The target was a C-GCAxxG-C-C family protein from Ignavibacterium sp.

Target sequence: MKTISERSLELFKSGYYCSESILIAAAEKLGIESELIPRIASGFGSGIAETNGTCGAVPGAVMAIGLLCGRNHSTENIDVNFQLTKDFVENFKTVFKSTQCTALTKCNLSTIEGKKKFKNYNAICVCNDIVEKSGEILDQIFAEYYAE

Starting binder, a 94-residue minibinder: GLSEAEADAQIDREVAEFRRDTAAARAEAEAEAAAAEIDPDEADRLAERIYRKKFRRQLRRLMKRVRRLYRDNGFSREELRRGLRRLRRKLQRN

Predicted starting complex, target first:
Amino acid sequence: MKTISERSLELFKSGYYCSESILIAAAEKLGIESELIPRIASGFGSGIAETNGTCGAVPGAVMAIGLLCGRNHSTENIDVNFQLTKDFVENFKTVFKSTQCTALTKCNLSTIEGKKKFKNYNAICVCNDIVEKSGEILDQIFAEYYAE
Amino acid sequence: GLSEAEADAQIDREVAEFRRDTAAARAEAEAEAAAAEIDPDEADRLAERIYRKKFRRQLRRLMKRVRRLYRDNGFSREELRRGLRRLRRKLQRN
């Protein structure tokens, strides 16, 4: 069975946004099928729809951890979910220094010039690295909590 | 060997221990950070880093013990999956 890292990168290269790719890969690992996946992740693509927001890999991974150990009722304990989510964000920041799309890509995607720079500068290699590493962090989290 | 009901009761005991251990880990992390005699904001961040490490160690220990419980008592792979789902629900209870 492919790792979340391998599968996320494969999906990202096939045209899914990083948020979508990571969520799909995590859902497959967990055996979860839902019409809401990946559609709930789409708006996080390209730094929240090209608004220079958070890199989509982050909310993609946060949603993946939600599939693993999120809650459906406000009275349920959230400690495990929050600790695993904090672990992901801390590890992500240790590797990439920022969660912000512009800091990671060096492109202002809210502008025509920024979008052109992103396309021509081959920032896709940076995004490939982000998707791959985000998946690796998730694989580690899943192995400790879910996997055999 | 254990029945599934007996295994479930043991999981309850493991969860209770996990909760006590993580509460103790929080206090330990705060004490360790305070002993470093650094700026209060730095101490808070250090305490959180220490606590995250301790928490993950306790969670890994819990998962390992539950998996071992099932394997040592001859439960099937499917029974282990059901047990892990019950464990996750128990961790979500207050």

The site comprised the target's L68–N77 stretch, mostly loop, the helix bearing V80, Q83, K86 and E90, and the chain's end around Y145. The binder faced it with its second and third helices. All structures and effects described here were computed predictions, not measurements. Each variant was built on the working design, the best so far, and compared with it. Replaced residues are always the binder's, and the partners they touch are the target's.

In R52K+Q92E, the original R52 had formed a salt bridge with E90 and lain against K86, while Q92 had hydrogen-bonded to the backbone at G70 and N77. The predicted strength of binding shrank. No reliable pose emerged, so neither replacement could be singled out, although a glutamate may have been unwelcome near the target's E76.

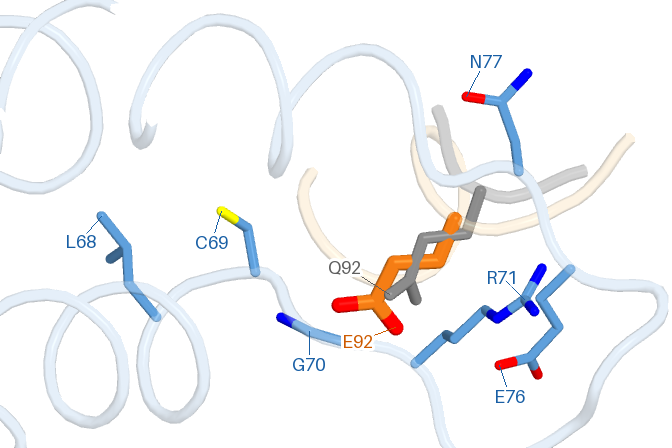
Q92E beside the target's G70, E76 and N77, with the old side chain gray, the new one orange and target residues blue, as in all close-ups. The close-ups each come from a single predicted structure, whose polar contacts are dashed; the text follows the consensus of the predictions, so the two can differ.

N94L changed the binder's last residue, which had hydrogen-bonded to the T75 backbone. The modelled grip was about as tight as before. Leucine rested against T75 and N77, perhaps making up for the lost bond, and the working design stayed unchanged.

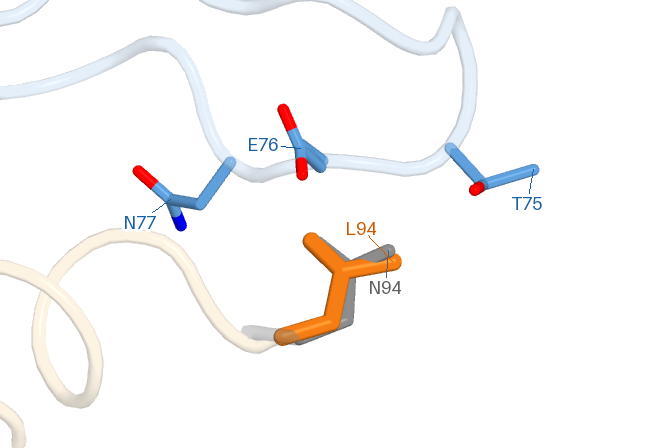
N94L with the target's T75, E76 and N77.

R81Q replaced a third-helix arginine that had only grazed E148. The computed effect was inconsequential. Glutamine found no lasting partner, suggesting that this peripheral charge contributed little at that stage.

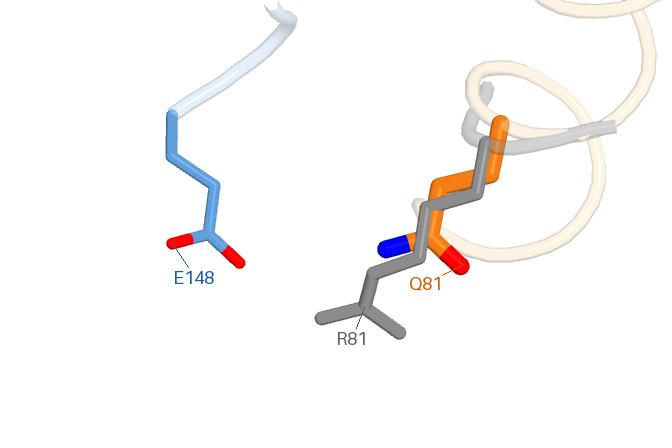
R81Q with the target's E148.

R56Q+L91T altered an arginine paired with D87 and E144 and a leucine resting on V80. The complex was predicted to form far less readily. The binder's placement became uncertain. Losing a complementary charge and shrinking a hydrophobic contact were both plausible causes.

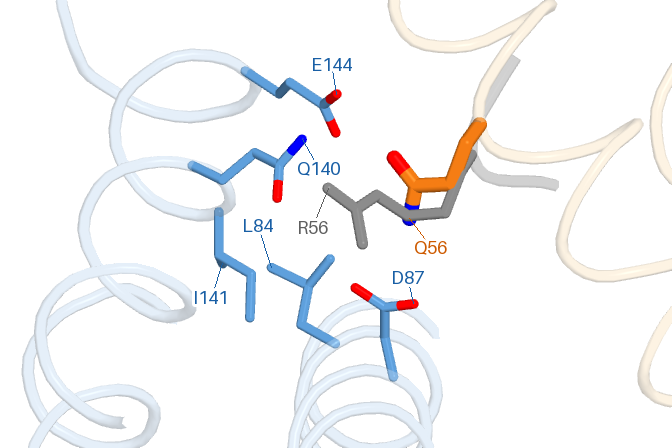
R56Q near the target's D87 and E144, with the variant laid onto the earlier design's pose.

In R77A+L84A, the binder's R77 had lacked a steady partner, and its L84 had just brushed Y146. The pair neither helped nor hurt predicted binding. Neither alanine held a contact, so the larger side chains were apparently dispensable in this pose.

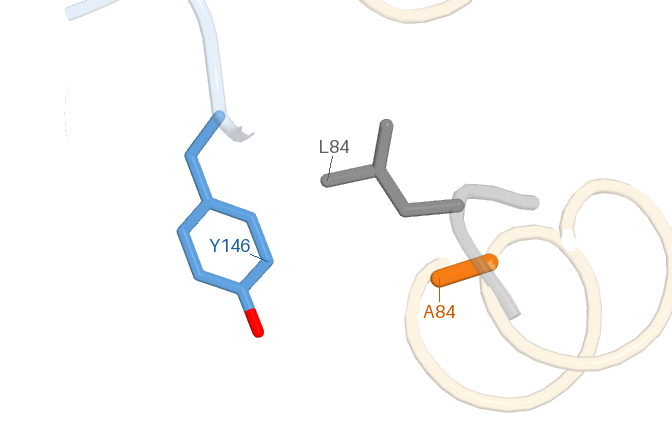
The binder's L84A with the target's Y146.

F55L+R67I changed a ring lying on V80 and Q83 and an arginine hydrogen-bonded to the backbone of Y146 and A147. The modelled interaction weakened greatly, and no trustworthy arrangement was found. Leucine offers less surface than phenylalanine, and isoleucine's side chain cannot donate hydrogen bonds, so either could have mattered.

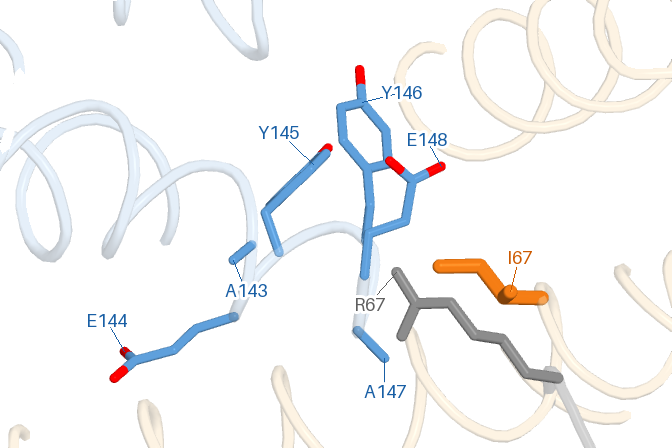
R67I beside the target's A143–E148 segment.

R88F replaced a third-helix arginine that had leaned on Y145. The predicted strength of binding grew. Phenylalanine kept that contact and also reached L68, C69 and V80. These residues form a hydrophobic patch, which probably suited a nonpolar ring better than a charged group. The variant became the working design.

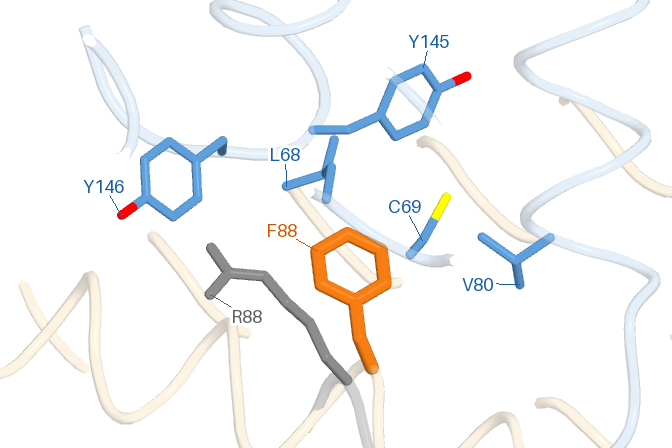
R88F among the target's L68, C69, V80 and Y145.

In R52N+Q92R, the binder's R52 had by then paired with D87 and E90 but sat close to the like-charged K86. Its Q92 had bonded to the backbone of C69, G70 and N77. The computed grip was much tighter than before. N52 hydrogen-bonded to Q83, as did the binder's R56. R92 retained the G70 and N77 bonds, lay along R71 and E76, and formed a salt bridge with E76. Relief of repulsion and fuller contact with the loop may both have contributed, and both replacements were carried forward.

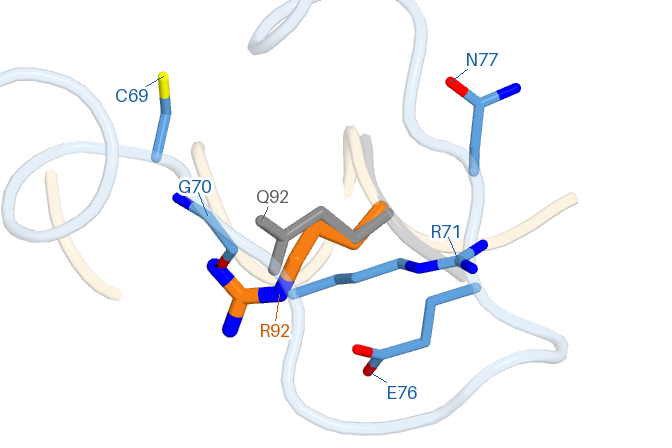
Q92R with the target's G70, R71, E76 and N77.

R67W+N94Y changed an arginine bonded to the backbone of E144 and Y146 and an asparagine touching T75 and N77. The predicted effect was strongly detrimental. Tryptophan merely lay against A147, and tyrosine hardly reached N77. Both positions lost their backbone hydrogen bonds, for which the rings seemed poor substitutes.

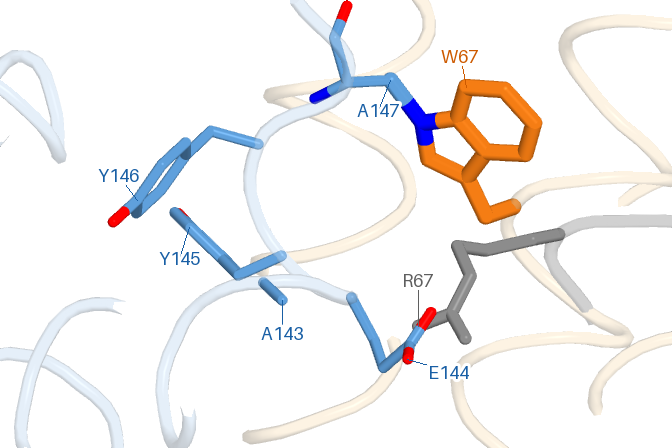
R67W with the target's E144, Y146 and A147.

In R60V+R81F, R60 had rested on E144 and Y145 and hydrogen-bonded to the latter, while R81 had skimmed Y146. The modelled complex formed far less readily. Valine kept the packing without the bond, and phenylalanine met Y146 and A147. Elsewhere, the binder's N52 let go of Q83 and its E48 lost a salt bridge with K86, so the cost may have come from a shift across the interface.

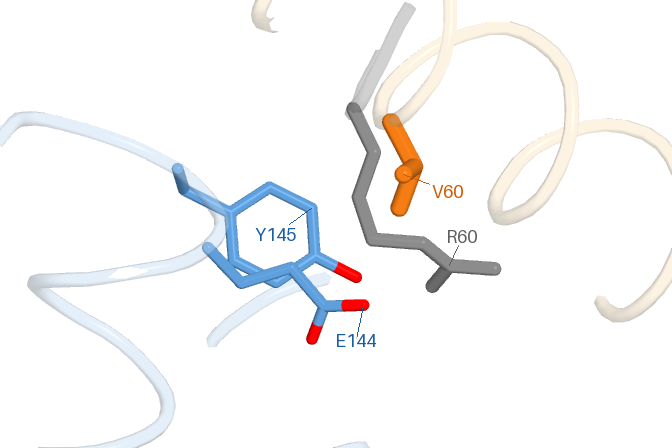
R60V with the target's E144 and Y145.

L84I+R92E changed the binder's L84, then lying on Y146 and A147, and the arginine spanning G70, R71 and E76. The pair hurt predicted binding. Isoleucine kept the same partners, whereas glutamate lost the G70 bond and placed a negative charge near E76. Repulsion was the likelier explanation, consistent with the earlier variant containing Q92E, though glutamate was never tested alone.

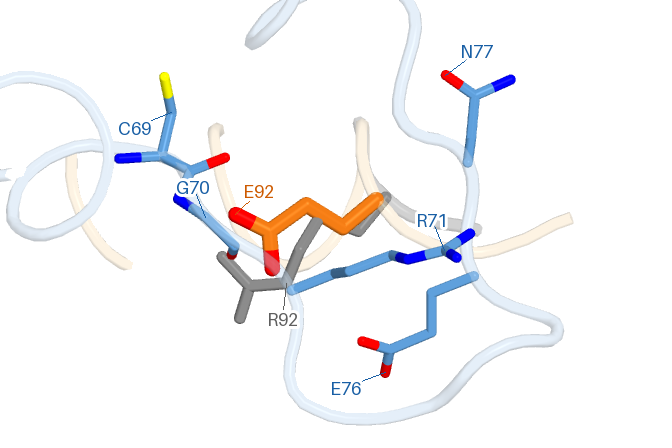
R92E with the target's G70, R71, E76 and N77.

D39S+M63F replaced a loop aspartate with no stable target contact and a methionine resting on Y145. The computed interaction strengthened. S39 made no steady contact either, while F63 stayed on Y145. The binder's R81 gained contacts with Y146 and A147, and its R92 lost the E76 salt bridge. Packing between aromatic rings might explain the gain, but the replacements were not separated. Both entered the working design.

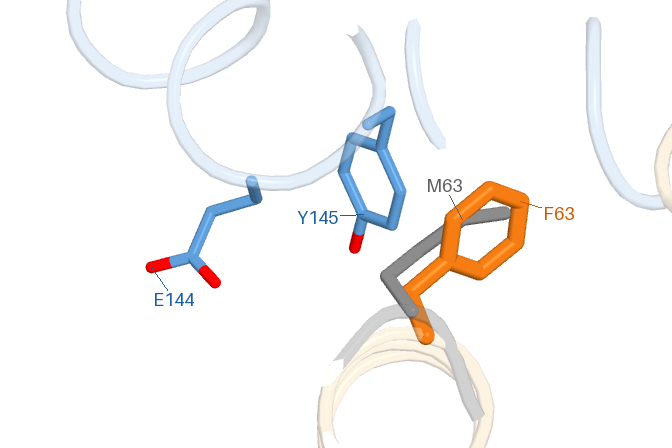
M63F with the target's E144 and Y145.

In N52T+R77Y, N52 had hydrogen-bonded to Q83, and the binder's R77 had come to bond with the E148 backbone. The predicted strength of binding fell sharply. Tyrosine preserved the E148 bond and added contact with A147, but threonine scarcely touched Q83 or K86, and the binder's E48 lost its salt bridge. This hinted that the shorter, branched threonine fitted poorly, without isolating it.

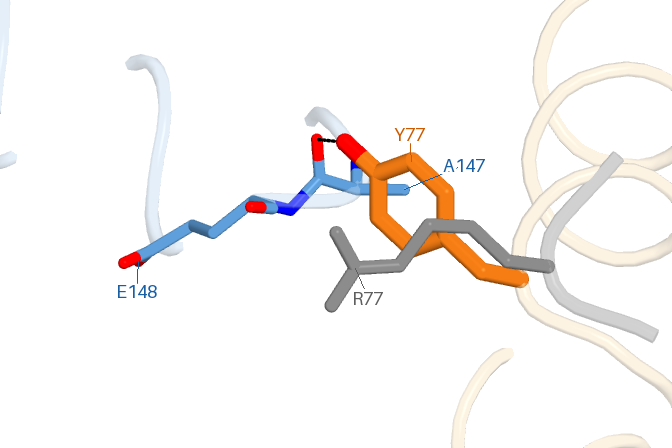
The binder's R77Y with the target's A147 and E148.

E48D shortened the second-helix glutamate that had paired with K86. The modelled grip was looser than before. Aspartate held no steady contact, and the binder's N52 lost its bond to Q83. With charge unchanged, the missing methylene suggested that reach mattered here.

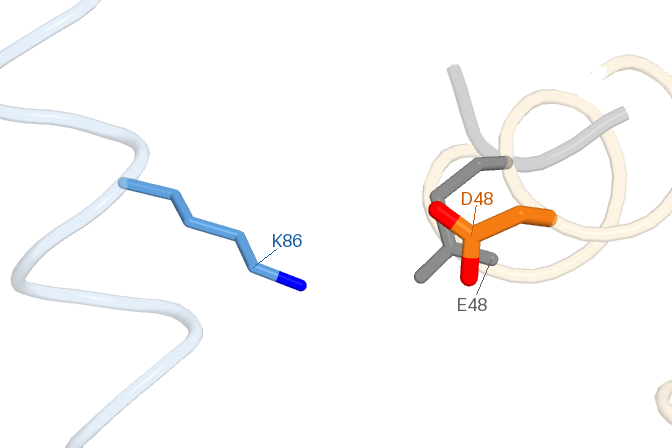
E48D with the target's K86.

R92Y replaced the arginine that had bonded to G70 and N77 and lain along R71 and E76. The computed verdict was strongly unfavorable. Tyrosine kept those bonds and the E76 packing, gaining C69 but losing R71. The contacts did not explain so large a drop, although a flexible, positive side chain may suit this loop better.

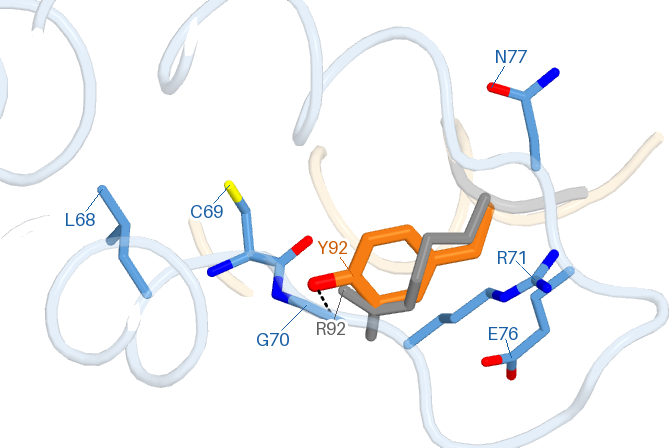
R92Y with the target's C69, G70, R71, E76 and N77.

F88I+N94H changed the ring touching L68, C69, V80 and Y145 and the asparagine bonded to T75 and N77. The complex was predicted to form much less readily. Isoleucine reached only L68 and C69, and histidine made just glancing contact with N77. Incomplete coverage of the hydrophobic patch and lost hydrogen bonds could each have contributed.

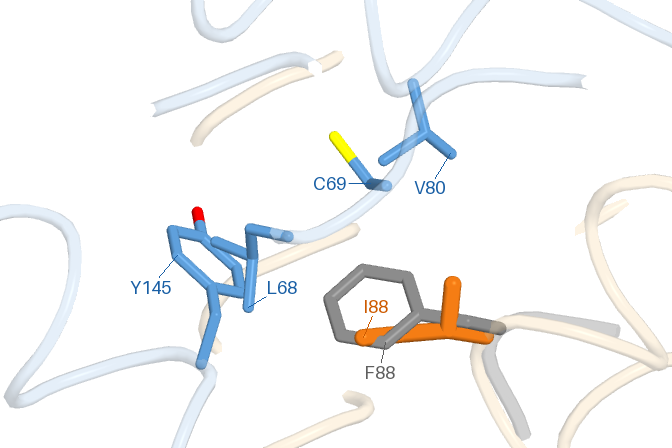
F88I with the target's L68, C69, V80 and Y145.

The best design overall carried D39S+R52N+M63F+R88F+Q92R. It was predicted to bind far better than the starting binder, with a confidently modelled interface.

Final sequence: GLSEAEADAQIDREVAEFRRDTAAARAEAEAEAAAAEISPDEADRLAERIYNKKFRRQLRRLFKRVRRLYRDNGFSREELRRGLRRLFRKLRRN

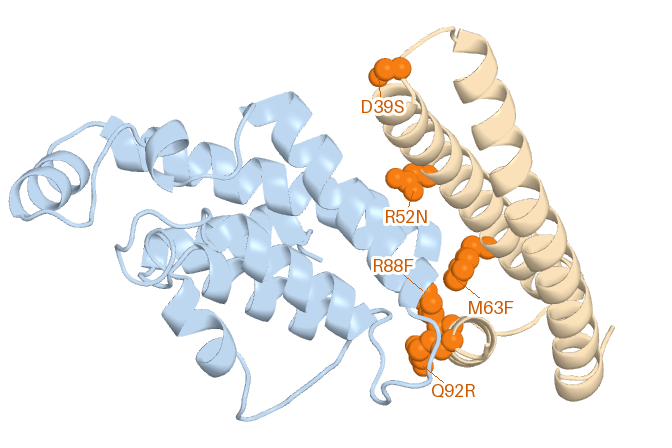
The final complex, with the target pale blue, the binder pale orange and side chains that differ from the start as orange spheres.

The predictions favored a hydrophobic center with polar contacts around it. The clearest preference was for phenylalanine at binder position 88, spanning the target's L68, C69, V80 and Y145. The binder's F55, L59, F63 and L91 added nonpolar packing on V80 or Y145.

Along the target's helix, the models favored a full-length glutamate at binder position 48 for K86, asparagine at 52 for Q83, and arginine at 56 for D87 and E90. Arginine was also favored at 92 against the G70–N77 loop, at 60 beside E144, and at 67, where it bonded to the backbone near the target's C-terminus. Position 94 accepted asparagine or leucine.

The predictions argued most directly against aspartate at 48 and tyrosine at 92. Paired replacements gave weaker grounds for avoiding glutamate at 92, smaller side chains in the hydrophobic center, nonpolar residues at 67 and rings at 94. Binder positions 77, 81 and 84 tolerated smaller residues early on, but later made contacts with the target's tail, so that freedom may not extend to the final design.